User: The target is a nuclear transport factor 2 family protein from Streptomycetaceae, possibly just one domain: MGMDQVALEAALHDAEQRLQAAVRSGDAQALDLLLDDRVIYTGPDGSTMTKEEDLGAHRSRTLAVEVFDQQDLHVTVVDSTGITRVLAGLEGTAGGHPFKARLRYTRTWIHADGTWRVLAAHASAVPDLG

The starting antibody Fv is: VH: QVQLKQSDAELVKPGASVKISCKASGYTFTDYNMHWVKQKPEQGLDWIGYILTYSGYTKYNEKFKDKVTLTADKSSSTASMHLNSLTSEDSAVYFCKRGSFTDDYWGQGTTLTVSS VL: DILMTQSHKFMSTSVGDRVSITCKASQDIKNDLAWYQQKPGRSPKVLIYSRSKRHTGVPDRFTGSGSGTDFTLTISNVQSEDLTDYFCQQYLIYPYTFGVGTKLELK

Computed backbone of the complex, before any changes:
Amino acid sequence: MGMDQVALEAALHDAEQRLQAAVRSGDAQALDLLLDDRVIYTGPDGSTMTKEEDLGAHRSRTLAVEVFDQQDLHVTVVDSTGITRVLAGLEGTAGGHPFKARLRYTRTWIHADGTWRVLAAHASAVPDLG
Amino acid sequence: QVQLKQSDAELVKPGASVKISCKASGYTFTDYNMHWVKQKPEQGLDWIGYILTYSGYTKYNEKFKDKVTLTADKSSSTASMHLNSLTSEDSAVYFCKRGSFTDDYWGQGTTLTVSS
Amino acid sequence: DILMTQSHKFMSTSVGDRVSITCKASQDIKNDLAWYQQKPGRSPKVLIYSRSKRHTGVPDRFTGSGSGTDFTLTISNVQSEDLTDYFCQQYLIYPYTFGVGTKLELK
Repeated sequence: MGMDQVALEAALHDAEQRLQAAVRSGDAQALDLLLDDRVIYTGPDGSTMTKEEDLGAHRSRTLAVEVFDQQDLHVTVVDSTGITRVLAGLEGTAGGHPFKARLRYTRTWIHADGTWRVLAAHASAVPDLG
Repeated sequence: QVQLKQSDAELVKPGASVKISCKASGYTFTDYNMHWVKQKPEQGLDWIGYILTYSGYTKYNEKFKDKVTLTADKSSSTASMHLNSLTSEDSAVYFCKRGSFTDDYWGQGTTLTVSS
Repeated sequence: DILMTQSHKFMSTSVGDRVSITCKASQDIKNDLAWYQQKPGRSPKVLIYSRSKRHTGVPDRFTGSGSGTDFTLTISNVQSEDLTDYFCQQYLIYPYTFGVGTKLELK
């Protein structure tokens, strides 16, 4: 693995952590910098959100993620494409209703202009194992 | 059921190296990070770092990066911590812990005593 | 590194009392705070996370409060099994850091 590859992987690890922190704080400004304008998020129920819908949900607090607790992370980088797969415990409110879930995310990231941005994301529900 | 079984207490001389192991059972080992924590007698806890058990990627607390190497062996479902160049300041109880704070599975602790 | 300060290393109380253990962060950690309980010879146990959320199985007599830099763990109706050590921990910024602990002991 070359030096560029190692640096890209380390940067993706850091970007994933910044995304998680931004989600926990509802920081739409930080999220705006971490999301590609083309991003589509697919939730565990199959519903989809565009970037503007996702940012809007955070700004309005119609989605408030109070806990995002990474249990595991897999990172893969191939050229300018990155994949993070995250197992996490989440808690918060959505549409005024409390939720508590364990989700596995797959996020596809693109590296351009010196930064990683999420291009696609999907979450699946995972039963509590213990 | 989830269990983390750590290796036995160690009594070692200054300057030596030691490996503390943490064998996981009752779950898919590569589905969870493994964290390591140091506790000196009558003191609080120090977070050492974690290892991503699937890839071997490690994140260290800077104060431990030159002292500690974390490894994971998928075939034996065992996470290990190697401490080098031991001094009396390394005498402590060391814990492995699965995942993070919403997941509450700990090893039983391994006491390391560094004595001349 | 974020310094977590528990101003009292020891606190005395009686069974049935209400006691509050404090923790101060050296900078704003939002609500990214956990409280741990540890009995002698045992591994730590998570009591509270996200400032005020009780972990599964933790009795209602344990409550967490505060935000930003000032946090409190309150134990109402103290039981004999509660006379042990308590640590706060921040998890906003790497490296995660702990308070030195507060030992709750019988008056």

Where do they meet?

Model: On the target's helices, around H13, D14 and R24, and its strands, around E66 to H74, E91 and R102. Every structure and binding verdict here is a prediction from modelling, not a measurement. Numbering is sequential along each chain.

User: Heavy N33, in CDR-H1, makes a backbone-to-backbone hydrogen bond with target Q71. Does heavy N33D retain, exceed or fall short of the starting design's binding?

Model: It is predicted to exceed it, and becomes the working design. Aspartate keeps the backbone bond and adds a hydrogen bond to target Q70. That probably explains the gain, which comes even though heavy D31 now sits near the like-charged target D72.

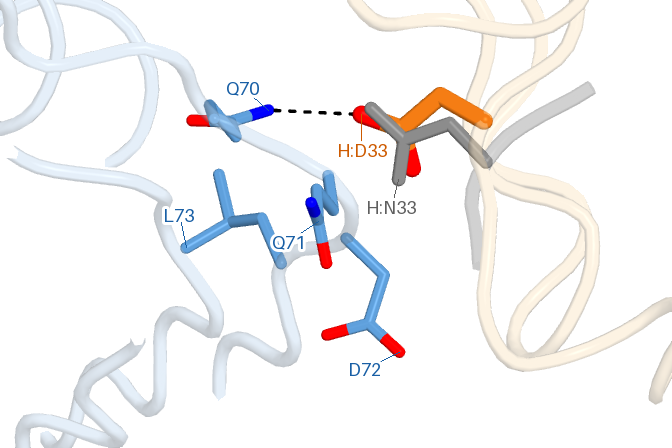
Heavy N33D beside target Q70, Q71 and D72, with the old side chain gray, the new one orange and target residues blue. The close-ups each come from a single predicted structure, whose polar contacts are dashed; only those that persist from model to model count as bonds in the text.

User: In the second CDRs, heavy L52 rests against target L73, and light S50 hydrogen-bonds to the backbone of target E66. What does heavy L52W + light S50V do to the complex?

Model: It weakens it greatly in the prediction, leaving no reliable pose. Tryptophan may be too bulky, and valine has no hydroxyl to offer, but neither mutation can be blamed alone.

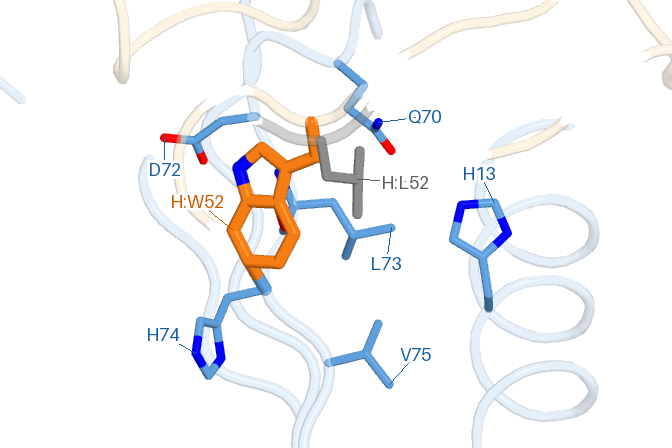
Heavy L52W with target H13, L73 and H74.

User: Light D32, in CDR-L1, lies against target R24 and forms a salt bridge with it. Assess whether light D32L damages binding.

Model: It does; predicted binding suffers badly. Leucine touches target R24 and S25, but the salt bridge is gone, and light K53 loses its packing on target V67 and E91. Nonpolar contact apparently cannot replace the charge pair.

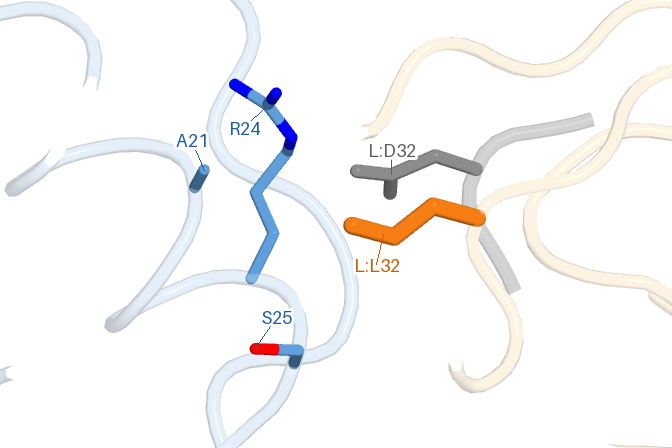
Light D32L with target A21, R24 and S25.

User: Heavy Y57, in CDR-H2, leans on target H13, and heavy S100, in CDR-H3, hydrogen-bonds to target D69. Does heavy Y57E + heavy S100R give the target a stronger partner?

Model: No, a far weaker one is predicted, with no dependable placement. Glutamate gives up the aromatic ring, and arginine may not fit where serine does, despite the acid nearby. Either could be responsible.

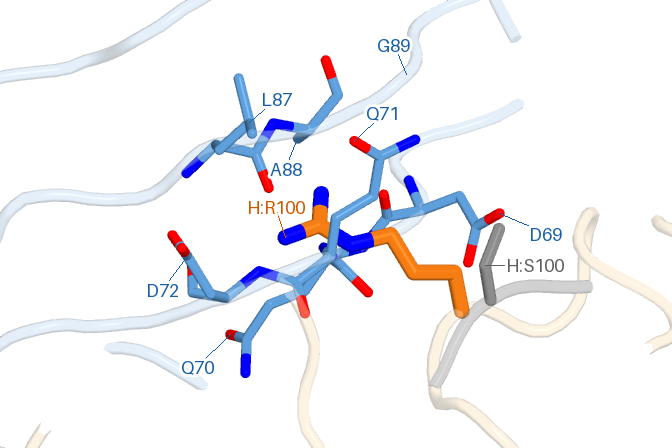
Heavy S100R overlaid on the working design's pose, near target D69, Q70 and Q71.

User: Heavy T30, in CDR-H1, only grazes target D72. Is heavy T30R a favourable change?

Model: It is predicted to be neutral, so the working design stands. Arginine also just brushes target D72 and forms no salt bridge, probably because the position is too peripheral.

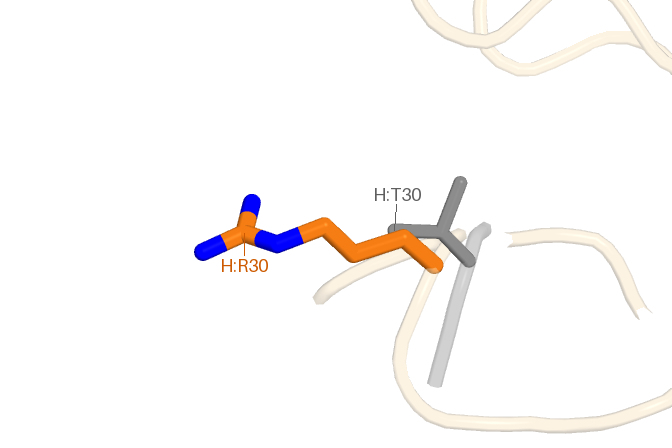
Heavy T30R, with no target residue near enough to draw.

User: Light K53, in CDR-L2, forms salt bridges with target E66 and E91 and packs against both and V67. How does light K53R compare with the working design?

Model: It exceeds it in predicted binding and is carried forward. Arginine keeps both salt bridges and lies against target V67 and E91. With no new partner, the contacts don't explain the gain, though arginine's broad charged head may span two glutamates more comfortably.

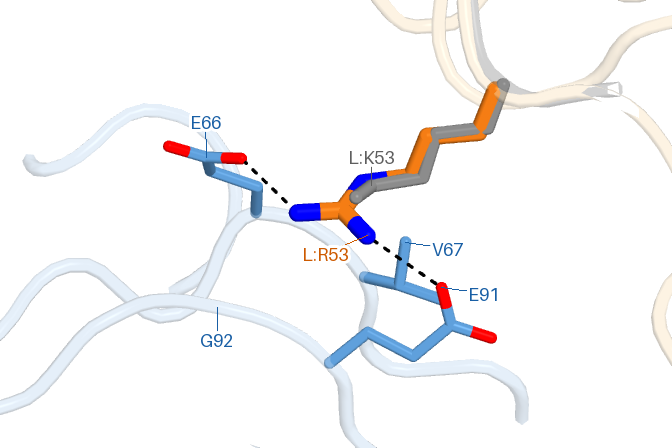
Light K53R with target E66, V67 and E91.

User: Back to light D32 and its salt bridge with target R24. What does light D32W do to the strength of the complex?

Model: It sharply weakens the modelled complex, and no trustworthy pose emerges. Tryptophan's bulk may contribute, but like leucine it removes the negative charge, which suggests that target R24 needs an acidic partner.

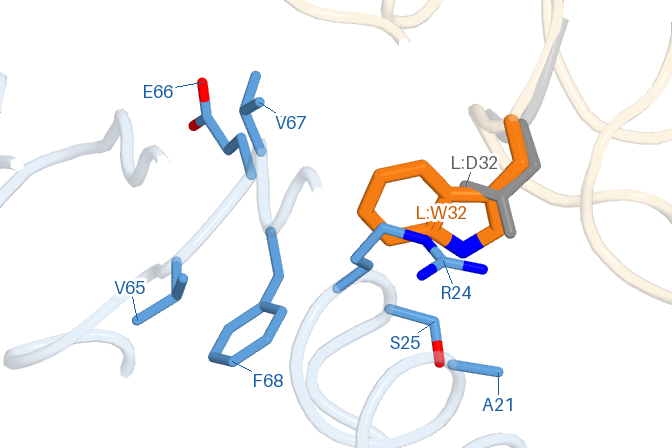
Light D32W overlaid on the working design's pose, near target R24, S25 and E66.

User: Heavy D103, in CDR-H3, makes only glancing contact with target Q71. Does heavy D103Q harm binding?

Model: It doesn't; predicted binding is stable, and the mutation is not kept. Glutamine is just as marginal a contact for target Q71, so the charge here seems to matter little.

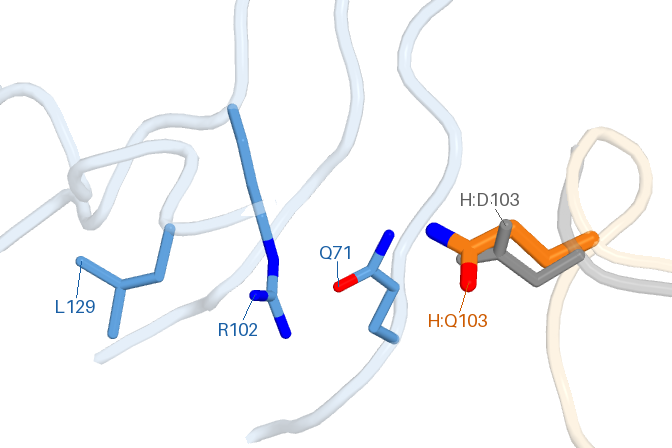
Heavy D103Q with target Q71, R102 and L129.

User: Light R53 pairs with target E66 and E91 and packs against V67 and E91. Would light R53G make a stronger partner?

Model: No, a weaker one, by the prediction. Glycine holds no lasting contact with the target, and a hydrogen bond gained between heavy Y32 and target R102 doesn't compensate. The two glutamates appear to reward a long, positive side chain.

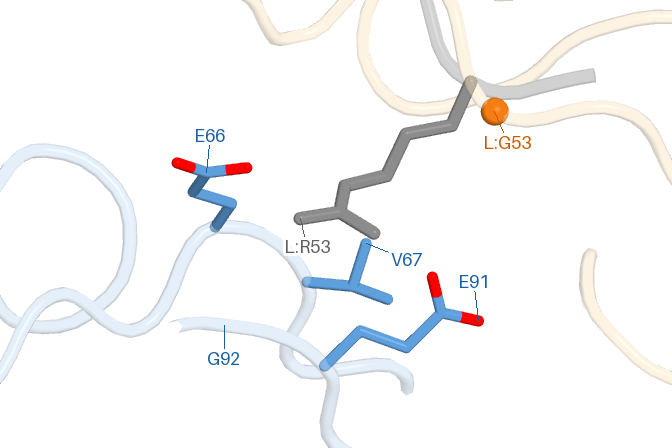
Light R53G with target E66, V67 and E91.

User: Heavy D31, in CDR-H1, sits near the like-charged target D72, and heavy L52 packs against target L73. Is heavy D31H + heavy L52V favourable?

Model: No, it is predicted to be very unfavourable. Histidine removes the charge repulsion but only skims target Q71, D72 and L87, while the shorter valine scarcely reaches D72 and L73. Lost hydrophobic packing is a plausible cause, although the mutations aren't separated.

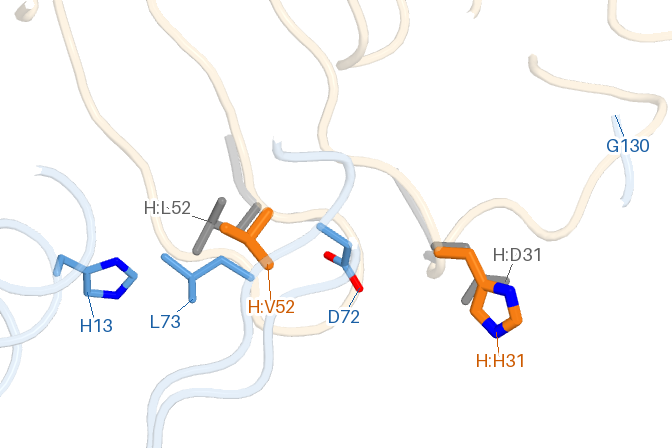
Heavy D31H + heavy L52V with target H13, D72 and L73.

User: Heavy Y54, in CDR-H2, rests on target H74, while light N31, in CDR-L1, has no stable contact. Does heavy Y54N + light N31R retain, exceed or fall short of the working design's binding?

Model: It exceeds it in the prediction, and both mutations join the working design. Heavy N54 still touches target H74 and adds a hydrogen bond to the backbone of L73. Light R31 lies against target E66 and forms a salt bridge with it. Either new polar contact could account for the gain.

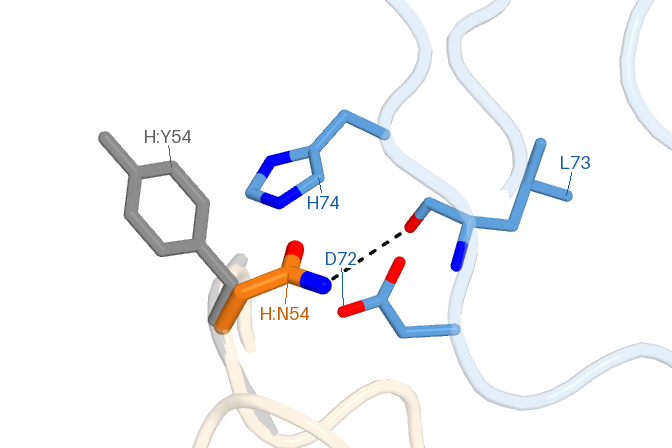
Heavy Y54N with target D72, L73 and H74.

User: Heavy D33 bonds to target Q70 and the Q71 backbone. Heavy F101, in CDR-H3, packs against target D69 and hydrogen-bonds to it through its backbone. What does heavy D33T + heavy F101N do?

Model: It severely weakens the predicted complex. Both backbone bonds survive, but threonine loses the bond to target Q70 and asparagine loses the packing on D69. Heavy D31 also loses a backbone bond to target Q71, and contacts gained by heavy Y32, N54 and T102 don't make up the difference. One or both original side chains probably matter.

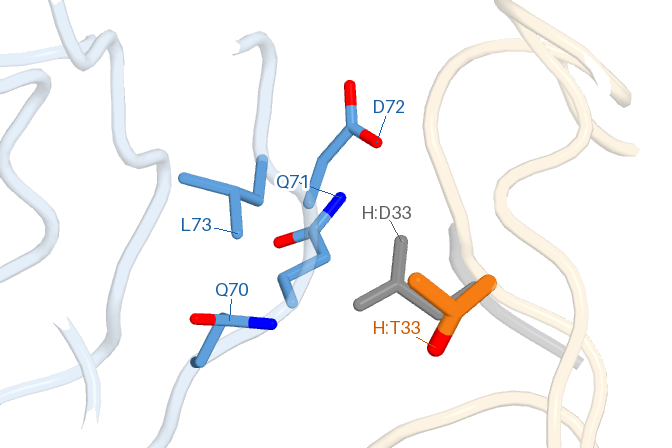
Heavy D33T with target Q70, Q71 and D72.

User: Light R31 has its salt bridge and packing with target E66. Assess whether the reversal, light R31N, damages binding.

Model: It doesn't; predicted binding holds, and the working design keeps arginine. Asparagine has no steady partner, while heavy N54 gains a hydrogen bond to target D72, heavy D33 nears that same acid, and heavy D31 loses its bond to target Q71. The salt bridge looks dispensable, which points to heavy Y54N as the main source of the pair's earlier gain.

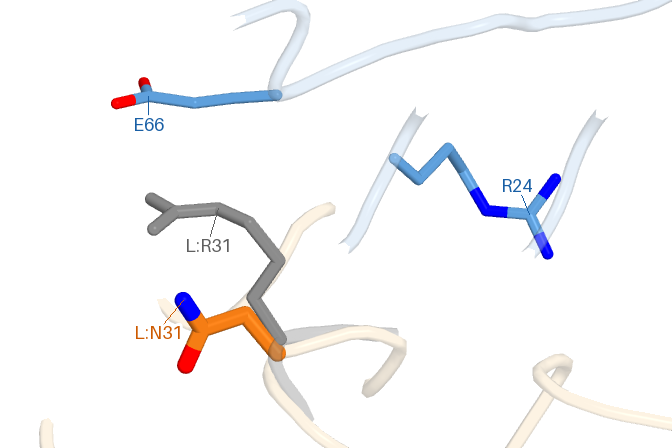
Light R31N with target R24 and E66.

User: Light K30, in CDR-L1, touches target S25, and light I93, in CDR-L3, has no regular contact. Does light K30Y + light I93E give a stronger partner?

Model: No, an equivalent one is predicted, and neither mutation is kept. Tyrosine touches target S25 as lysine does, glutamate finds no partner, and heavy D31's bond to target Q71 drops out. Both positions seem tolerant.

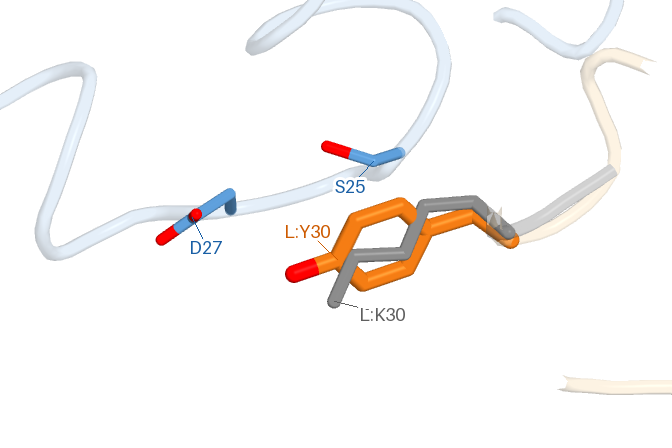
Light K30Y with target S25 and D27.

User: Heavy Y32, in CDR-H1, packs against target Q71. Is heavy Y32K favourable?

Model: No, the prediction is unfavourable. Lysine still touches target Q71, but heavy D31 loses its bond there and heavy D33 nears the like-charged target D72. Those shifts also accompany neutral results, so the contacts explain little. The missing ring, or a positive charge near target R102, may be the cost.

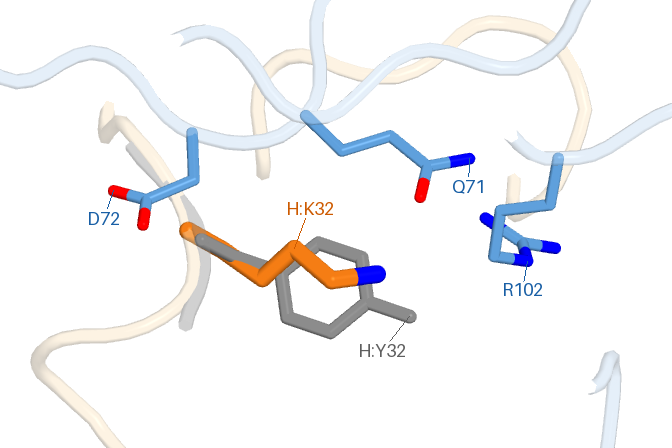
Heavy Y32K with target Q71, D72 and R102.

User: Heavy Y32 lies against target Q71, and heavy T102, in CDR-H3, bonds to target D69 through both backbone and side chain. How does heavy Y32W + heavy T102Y compare with the working design?

Model: It retains the predicted binding without displacing that design. Tryptophan keeps the packing on target Q71. Tyrosine spreads over target V67, D69, G89 and E91 and hydrogen-bonds to E91, but the bonds from heavy 102 and the heavy F101 backbone to target D69 disappear. Gains and losses may simply cancel.

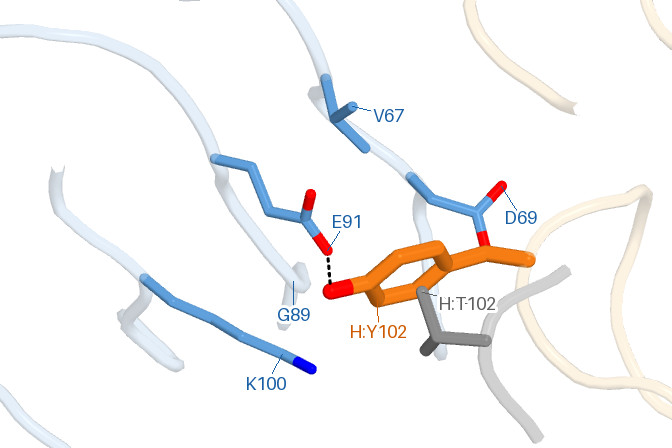
Heavy T102Y with target V67, D69, G89 and E91.

User: Which design is best overall, and what does this target want?

Model: The one carrying heavy N33D + heavy Y54N + light N31R + light K53R, which has a confidently modelled interface and is predicted to bind far better than the start: VH: QVQLKQSDAELVKPGASVKISCKASGYTFTDYDMHWVKQKPEQGLDWIGYILTNSGYTKYNEKFKDKVTLTADKSSSTASMHLNSLTSEDSAVYFCKRGSFTDDYWGQGTTLTVSS VL: DILMTQSHKFMSTSVGDRVSITCKASQDIKRDLAWYQQKPGRSPKVLIYSRSRRHTGVPDRFTGSGSGTDFTLTISNVQSEDLTDYFCQQYLIYPYTFGVGTKLELK

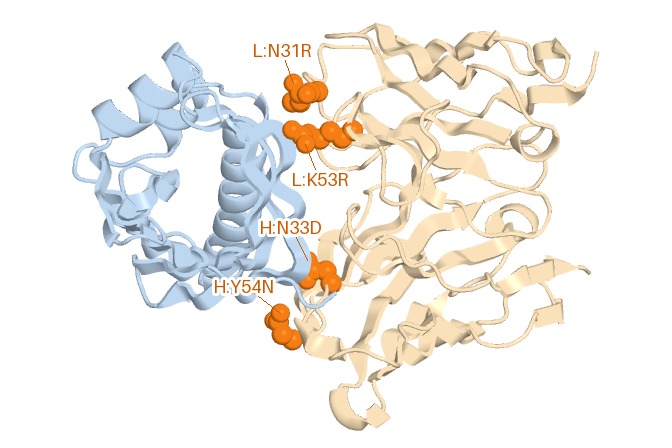
The whole final complex, with the target pale blue, the binder pale orange and side chains that differ from the start as orange spheres.

The predictions favor complementary charges on the light chain: aspartate at light 32 for target R24, and a long positive side chain at light 53, preferably arginine, for target E66 and E91. Arginine at light 31 appears optional.

On the heavy chain, they favor short hydrogen-bonding side chains along the target's strand: aspartate at heavy 33 for Q70, and asparagine at heavy 54 for the L73 backbone. An aromatic ring seems to suit heavy 32, against target Q71. Heavy L52, Y57, S100 and F101 and light S50 are worth keeping, though the evidence comes only from paired mutations. Heavy 30 and 103 and light 30 and 93 tolerate the changes tried, without benefit.

The predictions argue against hydrophobic replacements at light 32, glycine at light 53 and lysine at heavy 32, and, less certainly, against making heavy 52 larger or smaller than leucine.